Reshaping a minibinder's interface with coatomer subunit zeta

The target was coatomer subunit zeta from Tubulinosematidae, possibly a single domain of it: MLLIYKSKKQIYCSDKEYIPDDSLFTCINGIVEMSNYFYNDSVFYIENDVGSVNVYHSLTNALLIYISSDRKIINMKHFYKMYSLAVLYGDISVIDQLLKKTDKN

The starting design was a minibinder of 74 residues: NKEKIKRRYELRIELEKLSKKERKLRVRLEIYIYESGRLLFLLRFTGRIRKEDVKIVFEAAKKLFEKYKKIFEQ

Folding the sequences together gives this model.
Amino acid sequence: MLLIYKSKKQIYCSDKEYIPDDSLFTCINGIVEMSNYFYNDSVFYIENDVGSVNVYHSLTNALLIYISSDRKIINMKHFYKMYSLAVLYGDISVIDQLLKKTDKN
Amino acid sequence: NKEKIKRRYELRIELEKLSKKERKLRVRLEIYIYESGRLLFLLRFTGRIRKEDVKIVFEAAKKLFEKYKKIFEQ
Repeated sequence: MLLIYKSKKQIYCSDKEYIPDDSLFTCINGIVEMSNYFYNDSVFYIENDVGSVNVYHSLTNALLIYISSDRKIINMKHFYKMYSLAVLYGDISVIDQLLKKTDKN
Repeated sequence: NKEKIKRRYELRIELEKLSKKERKLRVRLEIYIYESGRLLFLLRFTGRIRKEDVKIVFEAAKKLFEKYKKIFEQ
């Protein structure tokens, strides 16, 4: 499942019924604060006994979060590319179609 | 209950030089939380920092580590 925040506002979720809990937000907020010391885009990986969360935080303050039942580090740059294309087209819903093209990966 | 959950907390910070001239480093931060010998939580991140920011990054990492310890102790 993919979540995208821009300027602390959720702008995309691939699962429309998902509601993030406070503990996920608390973990990610601390990571985002740390990323402010970096001079490049930041990549984070969080894992527990039920799955994983891969996070990409851009210097432009886009926050991409991929939640999975697999405990696996993934290449978040693919999701950032999808986000960048959606911004170029002015339509965040483009990501839905782009995700369908990559489901087999 | 004497057999309460036994938790162990570990913070690792690793630095790697990217260039001598540019004074740039790769930081790798890892937080491990174990519960009775099993990995309960892993945070791993990497980023690039300037050498002058090493101290402030270390202090921020320690603060984050303490924050996660408090969350898991509740």

The site combined an exposed strand edge with a neighboring helix. The binder's third strand paired with the target's strand through backbone hydrogen bonds to V43, Y45 and E47, and also reached the target's loop at F38, Y39 and N40. The binder's helix lay against the target's helix, meeting C27, M34 and Y37. Each trial made swaps in the binder and was compared with the current lead, initially the starting design. All structures and outcomes described here were computed predictions, unverified by experiment.

Trial 1. With R48W and K67D in the binder, predicted affinity for the target fell. R48, on the third strand, had rested against the target's Y39 and N40 and made backbone hydrogen bonds with both. Tryptophan kept the bond to Y39 and the packing on N40 but lost the other two contacts, perhaps because its rigid ring fitted the loop poorly. On the binder's helix, K67 had grazed the target's T26, whereas aspartate found no steady partner. Either swap could have been responsible, and neither was kept.

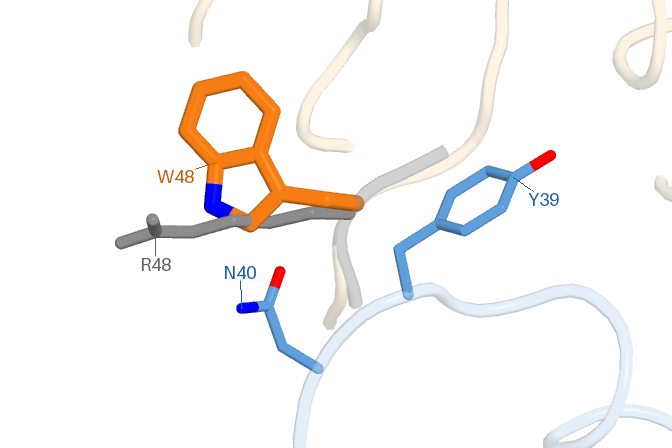
R48W beside the target's Y39 and N40, with the old side chain in gray, the new one in orange and target residues in blue. These views use one predicted model apiece and draw its polar contacts as dashes; the discussion ignores those that don't recur across predictions.

Trial 2. Under K24I and L43K, the modelled interface became much weaker, and the binder could not be placed with confidence. K24, on the second strand, had leaned on the target's Y39. L43, on the third, had nestled against the target's I31 and I46. Putting a charge between those hydrophobic side chains seemed the likelier problem, since burying lysine strips away its water.

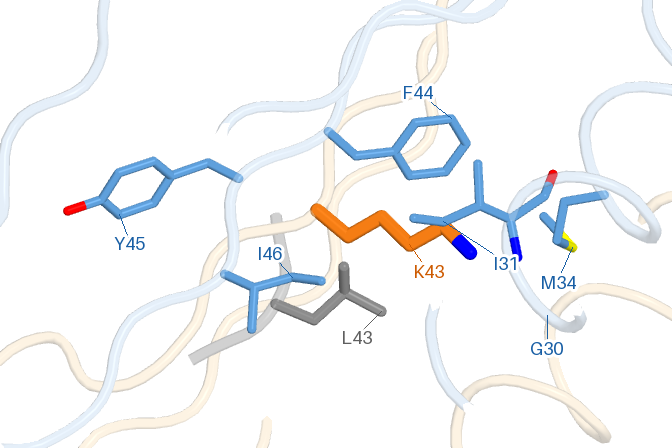
L43K among the target's I31, M34, F44, Y45 and I46.

Trial 3. When introduced into the binder's helix, I56H and V57T had little effect on predicted binding. Both original residues had packed against the target's Y37. Histidine preserved that contact, while threonine, shaped like valine but more polar, only brushed the target's M34 and Y37. Small gains elsewhere, including the binder's R50 settling on the target's Y39, may have compensated. The current lead stayed.

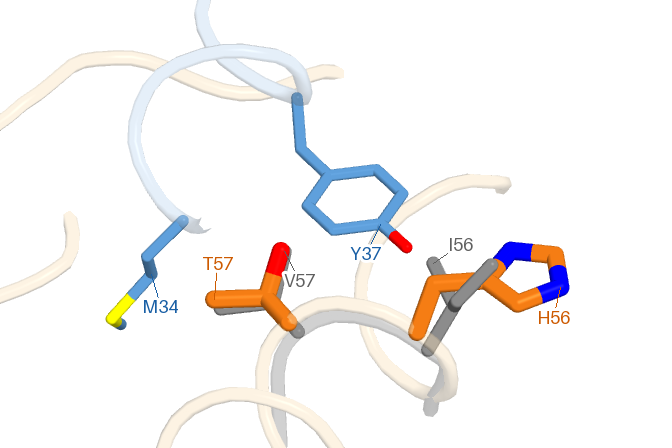
I56H and V57T near the target's M34 and Y37.

Trial 4. With L43K and R48E in place, the target was predicted to be held far more weakly, and no reliable binding arrangement emerged. Glutamate reversed the binder's charge beside the target's Y39 and N40, while lysine again replaced the leucine facing the target's I31 and I46. A second collapse involving L43K strengthened the suspicion against it, though it had not been tested alone.

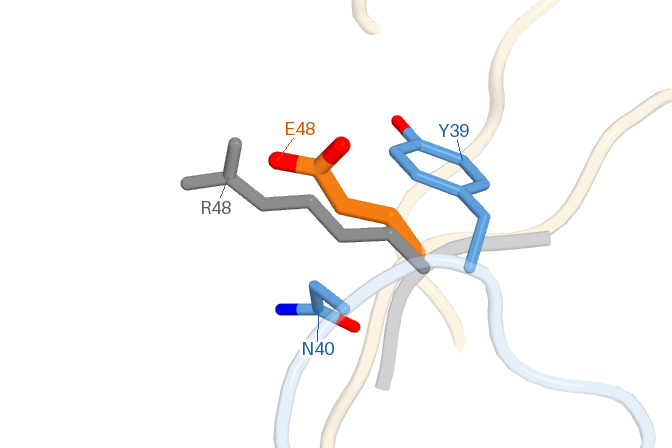
R48E beside the target's Y39 and N40, with the variant laid onto the earlier design's pose.

Trial 5. Relative to the current lead, L29I with I56G probably bound about the same in the model. On the second strand, isoleucine covered the target's M34 as leucine had. Glycine gave up most of the helix's contact with the target's Y37 at position 56, but the binder's A60 now packed against that ring. Together with trial 3, this suggested that position 56 was forgiving. Neither swap was carried forward.

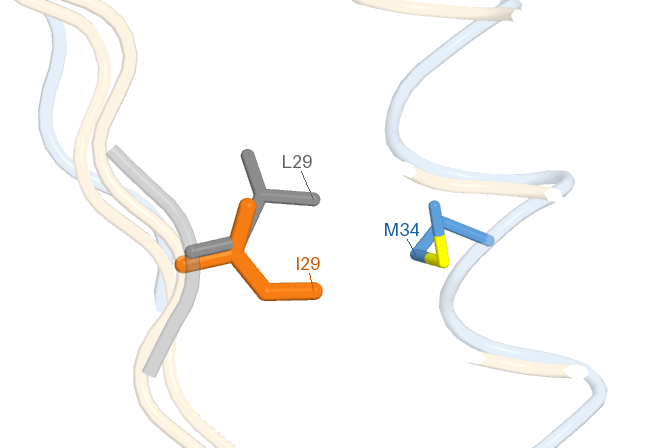
L29I next to the target's M34.

Trial 6. The prediction for L42Y and L43P, both on the third strand, was weaker binding. Tyrosine retained L42's backbone hydrogen bond with the target's E47 and its packing on Y45, and added packing on E47. Proline, however, lost L43's contact with the target's I31 and only skimmed Y45 and I46. Proline is compact and suits strands poorly, so the loss at 43 plausibly outweighed any gain at 42.

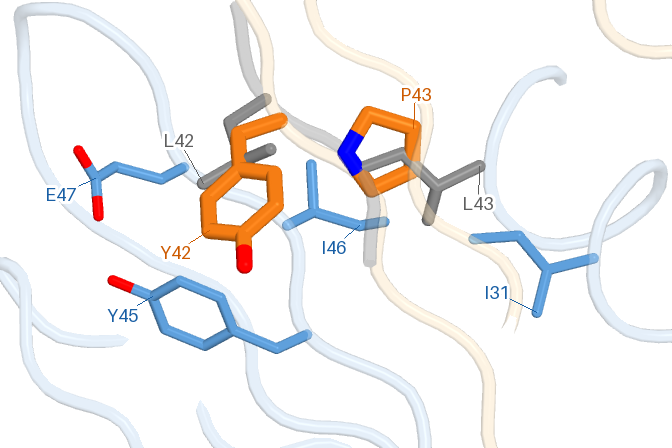
L42Y and L43P with the target's I31, Y45, I46 and E47.

Trial 7. When the binder carried K24R and L43R, its predicted affinity dropped sharply, leaving no trustworthy model of the complex. K24R was conservative, keeping a long, positive side chain where lysine had met the target's Y39. L43R brought a charge to the target's I31 and I46. As with lysine, the likely difficulty was that this oily patch offered nothing to balance it.

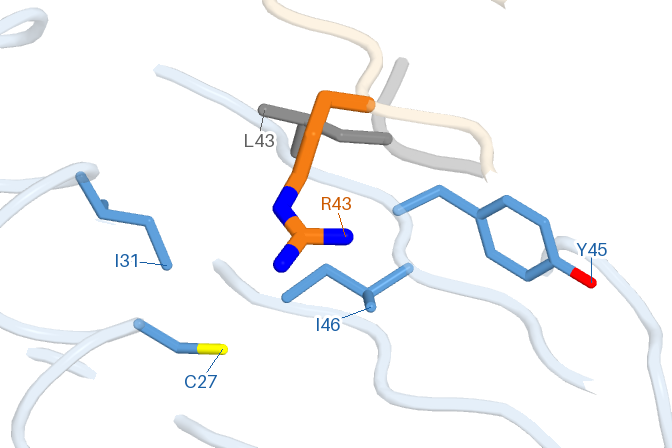
L43R amid the target's C27, I31, Y45 and I46.

Trial 8. Under F41Y and F45N, the computed interface became far weaker, and the binder's position was uncertain. On the third strand, F41 had packed against the target's I46, and F45 against its M34, F38 and F44. Both swaps added polar groups facing hydrophobic surface, a hydroxyl at 41 and an amide at 45. Either might have been left without a hydrogen-bond partner, and the trial could not separate them.

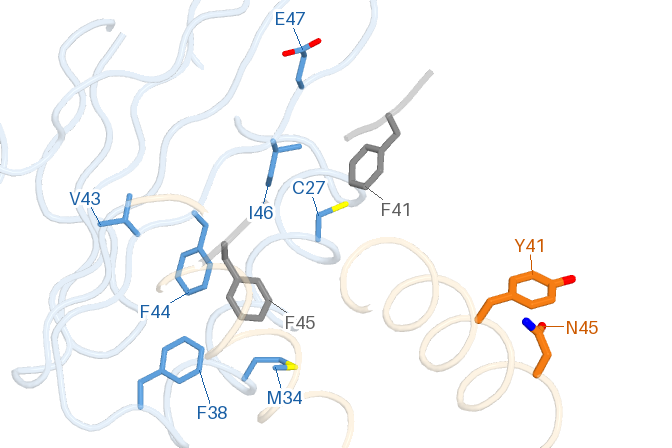
F41Y and F45N near the target's M34, F38, F44 and I46, with the variant laid onto the earlier design's pose.

Trial 9. Introduced together, R50Y and K67R improved predicted binding. On the third strand, R50 had made only glancing contact with the target's Y39, whereas tyrosine packed against it, ring beside ring. On the helix, arginine traded K67's faint touch on the target's T26 for a salt bridge with the target's E33, probably helped by its longer reach. Both new contacts could have contributed, and this design became the current lead.

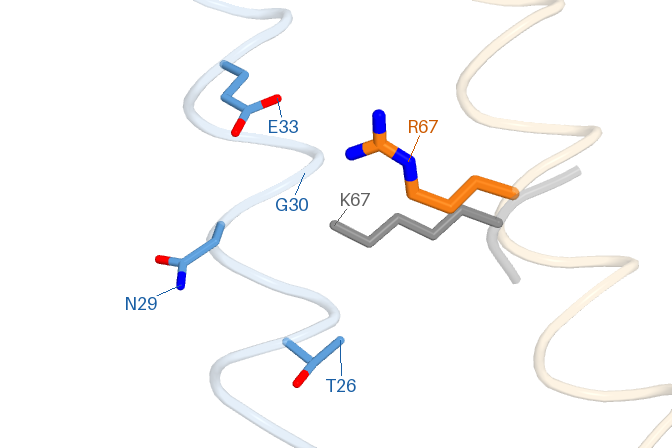
K67R near the target's T26, N29, G30 and E33.

Trial 10. With F41V and R48I, both on the third strand, the target was expected to be held more weakly. Isoleucine preserved R48's packing and backbone hydrogen bonds with the target's Y39 and N40. Valine, much smaller than F41, only grazed the target's I46, E47 and N48, and the binder's L43 shifted its packing from the target's I31 to I46. The contacts pointed toward lost bulk at 41, although a role for R48's charge remained possible. The current lead was retained.

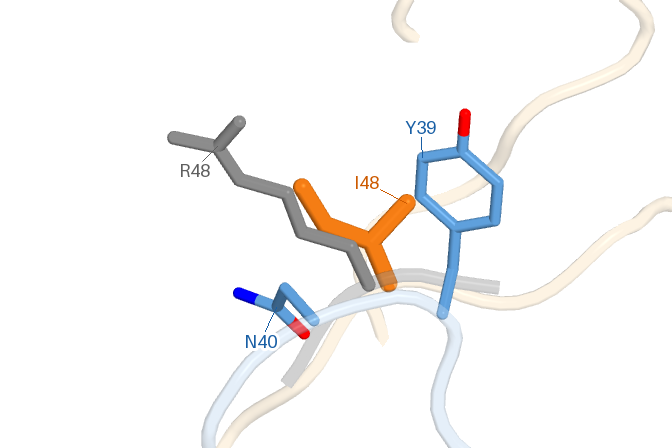
R48I beside the target's Y39 and N40.

Trial 11. Compared with the current lead, K24I with F41P was predicted to bind far worse, with no convincing placement on the target. Isoleucine replaced the lysine lying on the target's Y39, and proline removed the ring covering the target's I46. Proline also lacks a backbone NH and may have distorted the strand just before the binder's L42 paired with the target's E47.

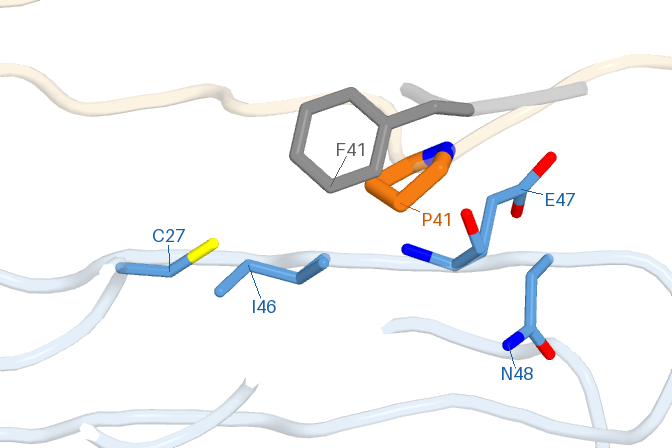
F41P near the target's C27, I46, E47 and N48.

Trial 12. For L43K and Y68I, the model indicated much weaker binding and settled on no dependable complex. Y68, on the binder's helix, had packed against the target's C27 and hydrogen-bonded to its backbone, a bond an isoleucine side chain cannot make. But L43K, replacing the contact with the target's I31, had accompanied such a collapse every time it appeared, so this result said little about position 68.

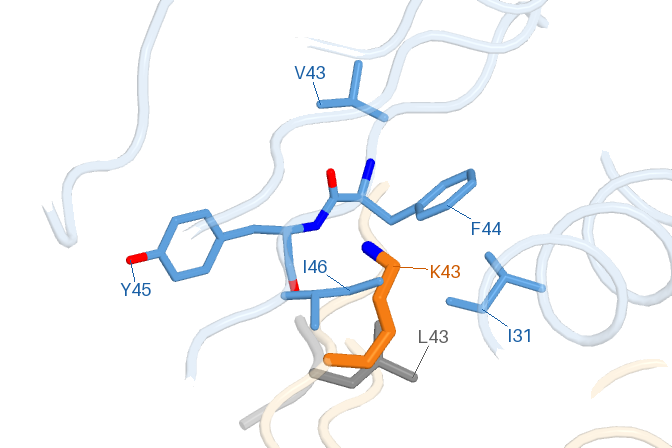
L43K among the target's I31, F44, Y45 and I46, with the variant laid onto the earlier design's pose.

Trial 13. With L15E and K24V in the binder, computed affinity declined. Position 15, on the first strand, had no steady contact with the target as either leucine or glutamate. Valine at 24 still packed on the target's Y39, as lysine had, while the binder's A60 lost its contact with the target's Y37. These modest changes did not clearly explain the decline, and both swaps were dropped.

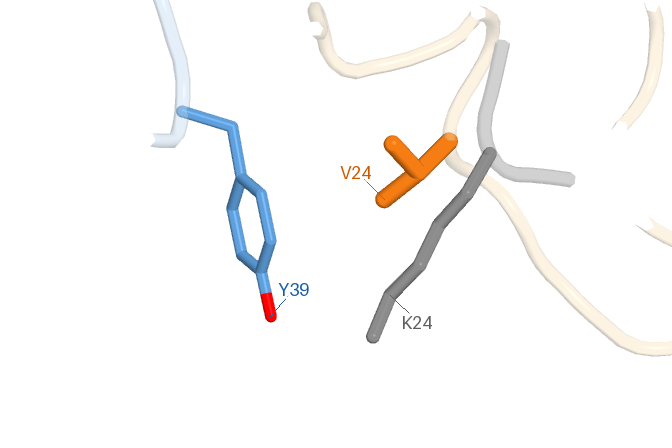
K24V next to the target's Y39.

Trial 14. Under F45A and K63R, the predicted interface became stronger. In the current lead, F45 had reached the target's I31, M34, S35, F38 and F44, and alanine kept only F44. On the helix, K63 had lacked a steady partner, whereas arginine hydrogen-bonded to the target's Y37. The binder's L43 also regained the target's I46. The new bond may have paid for the lost packing, or the smaller residue may have let the strand settle. The ring at 45 was thus dispensable here, suggesting that trial 8 had suffered from asparagine's polarity or from F41Y. This design became the current lead.

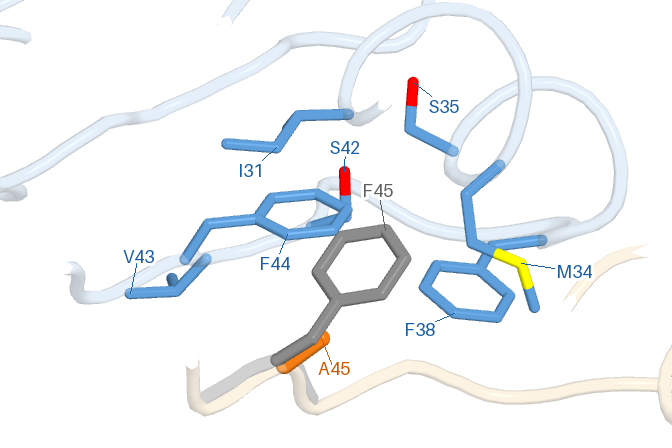
F45A facing the target's I31, M34, S35, F38 and F44.

Trial 15. Added to this binder, L40K and Y68I improved predicted binding. On the third strand, L40 had only brushed the target's E47, N48 and D49, and lysine suited that acidic stretch by forming a salt bridge with D49. Isoleucine lost Y68's hydrogen bond but still packed on the target's C27. Along the binder's helix, R63 exchanged the target's Y37 for a salt bridge with E33, L64 met the target's I31, and I71 met its S23. The smaller residue at 68 may have let the helix reseat, though neither swap was isolated. Both entered the current lead.

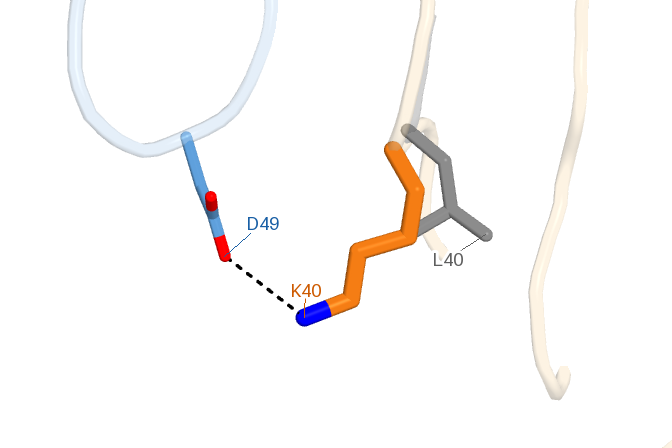
L40K beside the target's D49.

Trial 16. With L42H and R67Y, the target was predicted to be held far more weakly, and the binder adopted a different pose. On the third strand, histidine lost L42's backbone hydrogen bond with the target's E47 and had no steady contact. On the helix, tyrosine gave up R67's salt bridge with the target's E33, instead hydrogen-bonding to the target's Y18 and packing on its S23, L24, C27 and I67. Those contacts belonged to the displaced binder and apparently did not replace what was lost. The current lead stood.

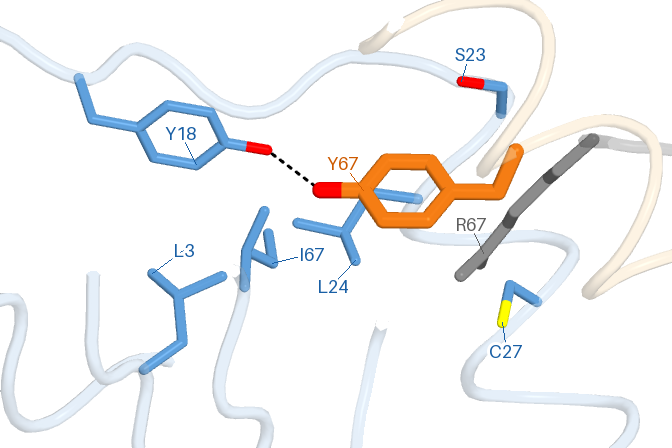
R67Y with the target's Y18, S23, L24, C27 and I67, the old binder laid onto the new pose.

The best design overall came from trial 15 and carried L40K, F45A, R50Y, K63R, K67R and Y68I. It was predicted to bind far better than the start, with a confidently modelled interface. Its sequence was: NKEKIKRRYELRIELEKLSKKERKLRVRLEIYIYESGRLKFLLRATGRIYKEDVKIVFEAAKRLFERIKKIFEQ

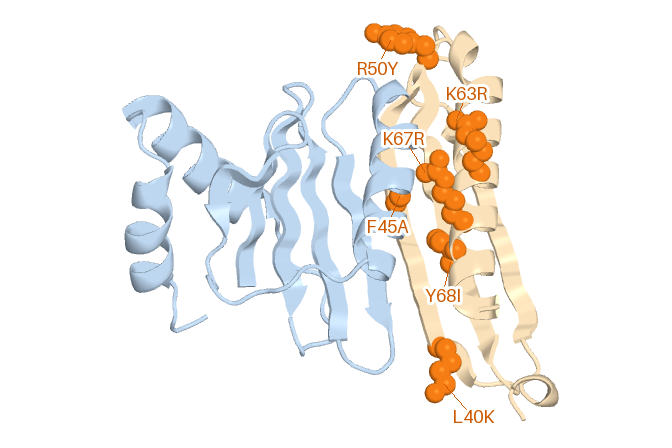
The final complex, with the target in pale blue, the binder in pale orange and the side chains that differ from the start as orange spheres.

For this target, the predictions favored an intact edge strand, with binder positions 42, 44, 46 and 48 pairing with the target's E47, Y45, V43 and Y39. They favored hydrophobic side chains alongside it: phenylalanine at 41 and leucine at 43 over the target's C27, I31 and I46, with the binder's L29, V57 and A60 around the target's M34. Alanine sufficed at binder position 45 and isoleucine at 68, while 56 tolerated very different residues.

Around that core, the favored designs placed arginines at 63 and 67 against the target's E33, lysine at 40 against its D49, and tyrosine at 50 against its Y39, with K24 and R48 retained. The predictions argued most consistently against a positive charge at binder position 43. They also disfavored designs with proline in the pairing strand, a smaller residue at 41, polar groups at 41 and 45 together, or no positive charge at 67. Because every swap had a partner, these preferences remained inferences from pairs.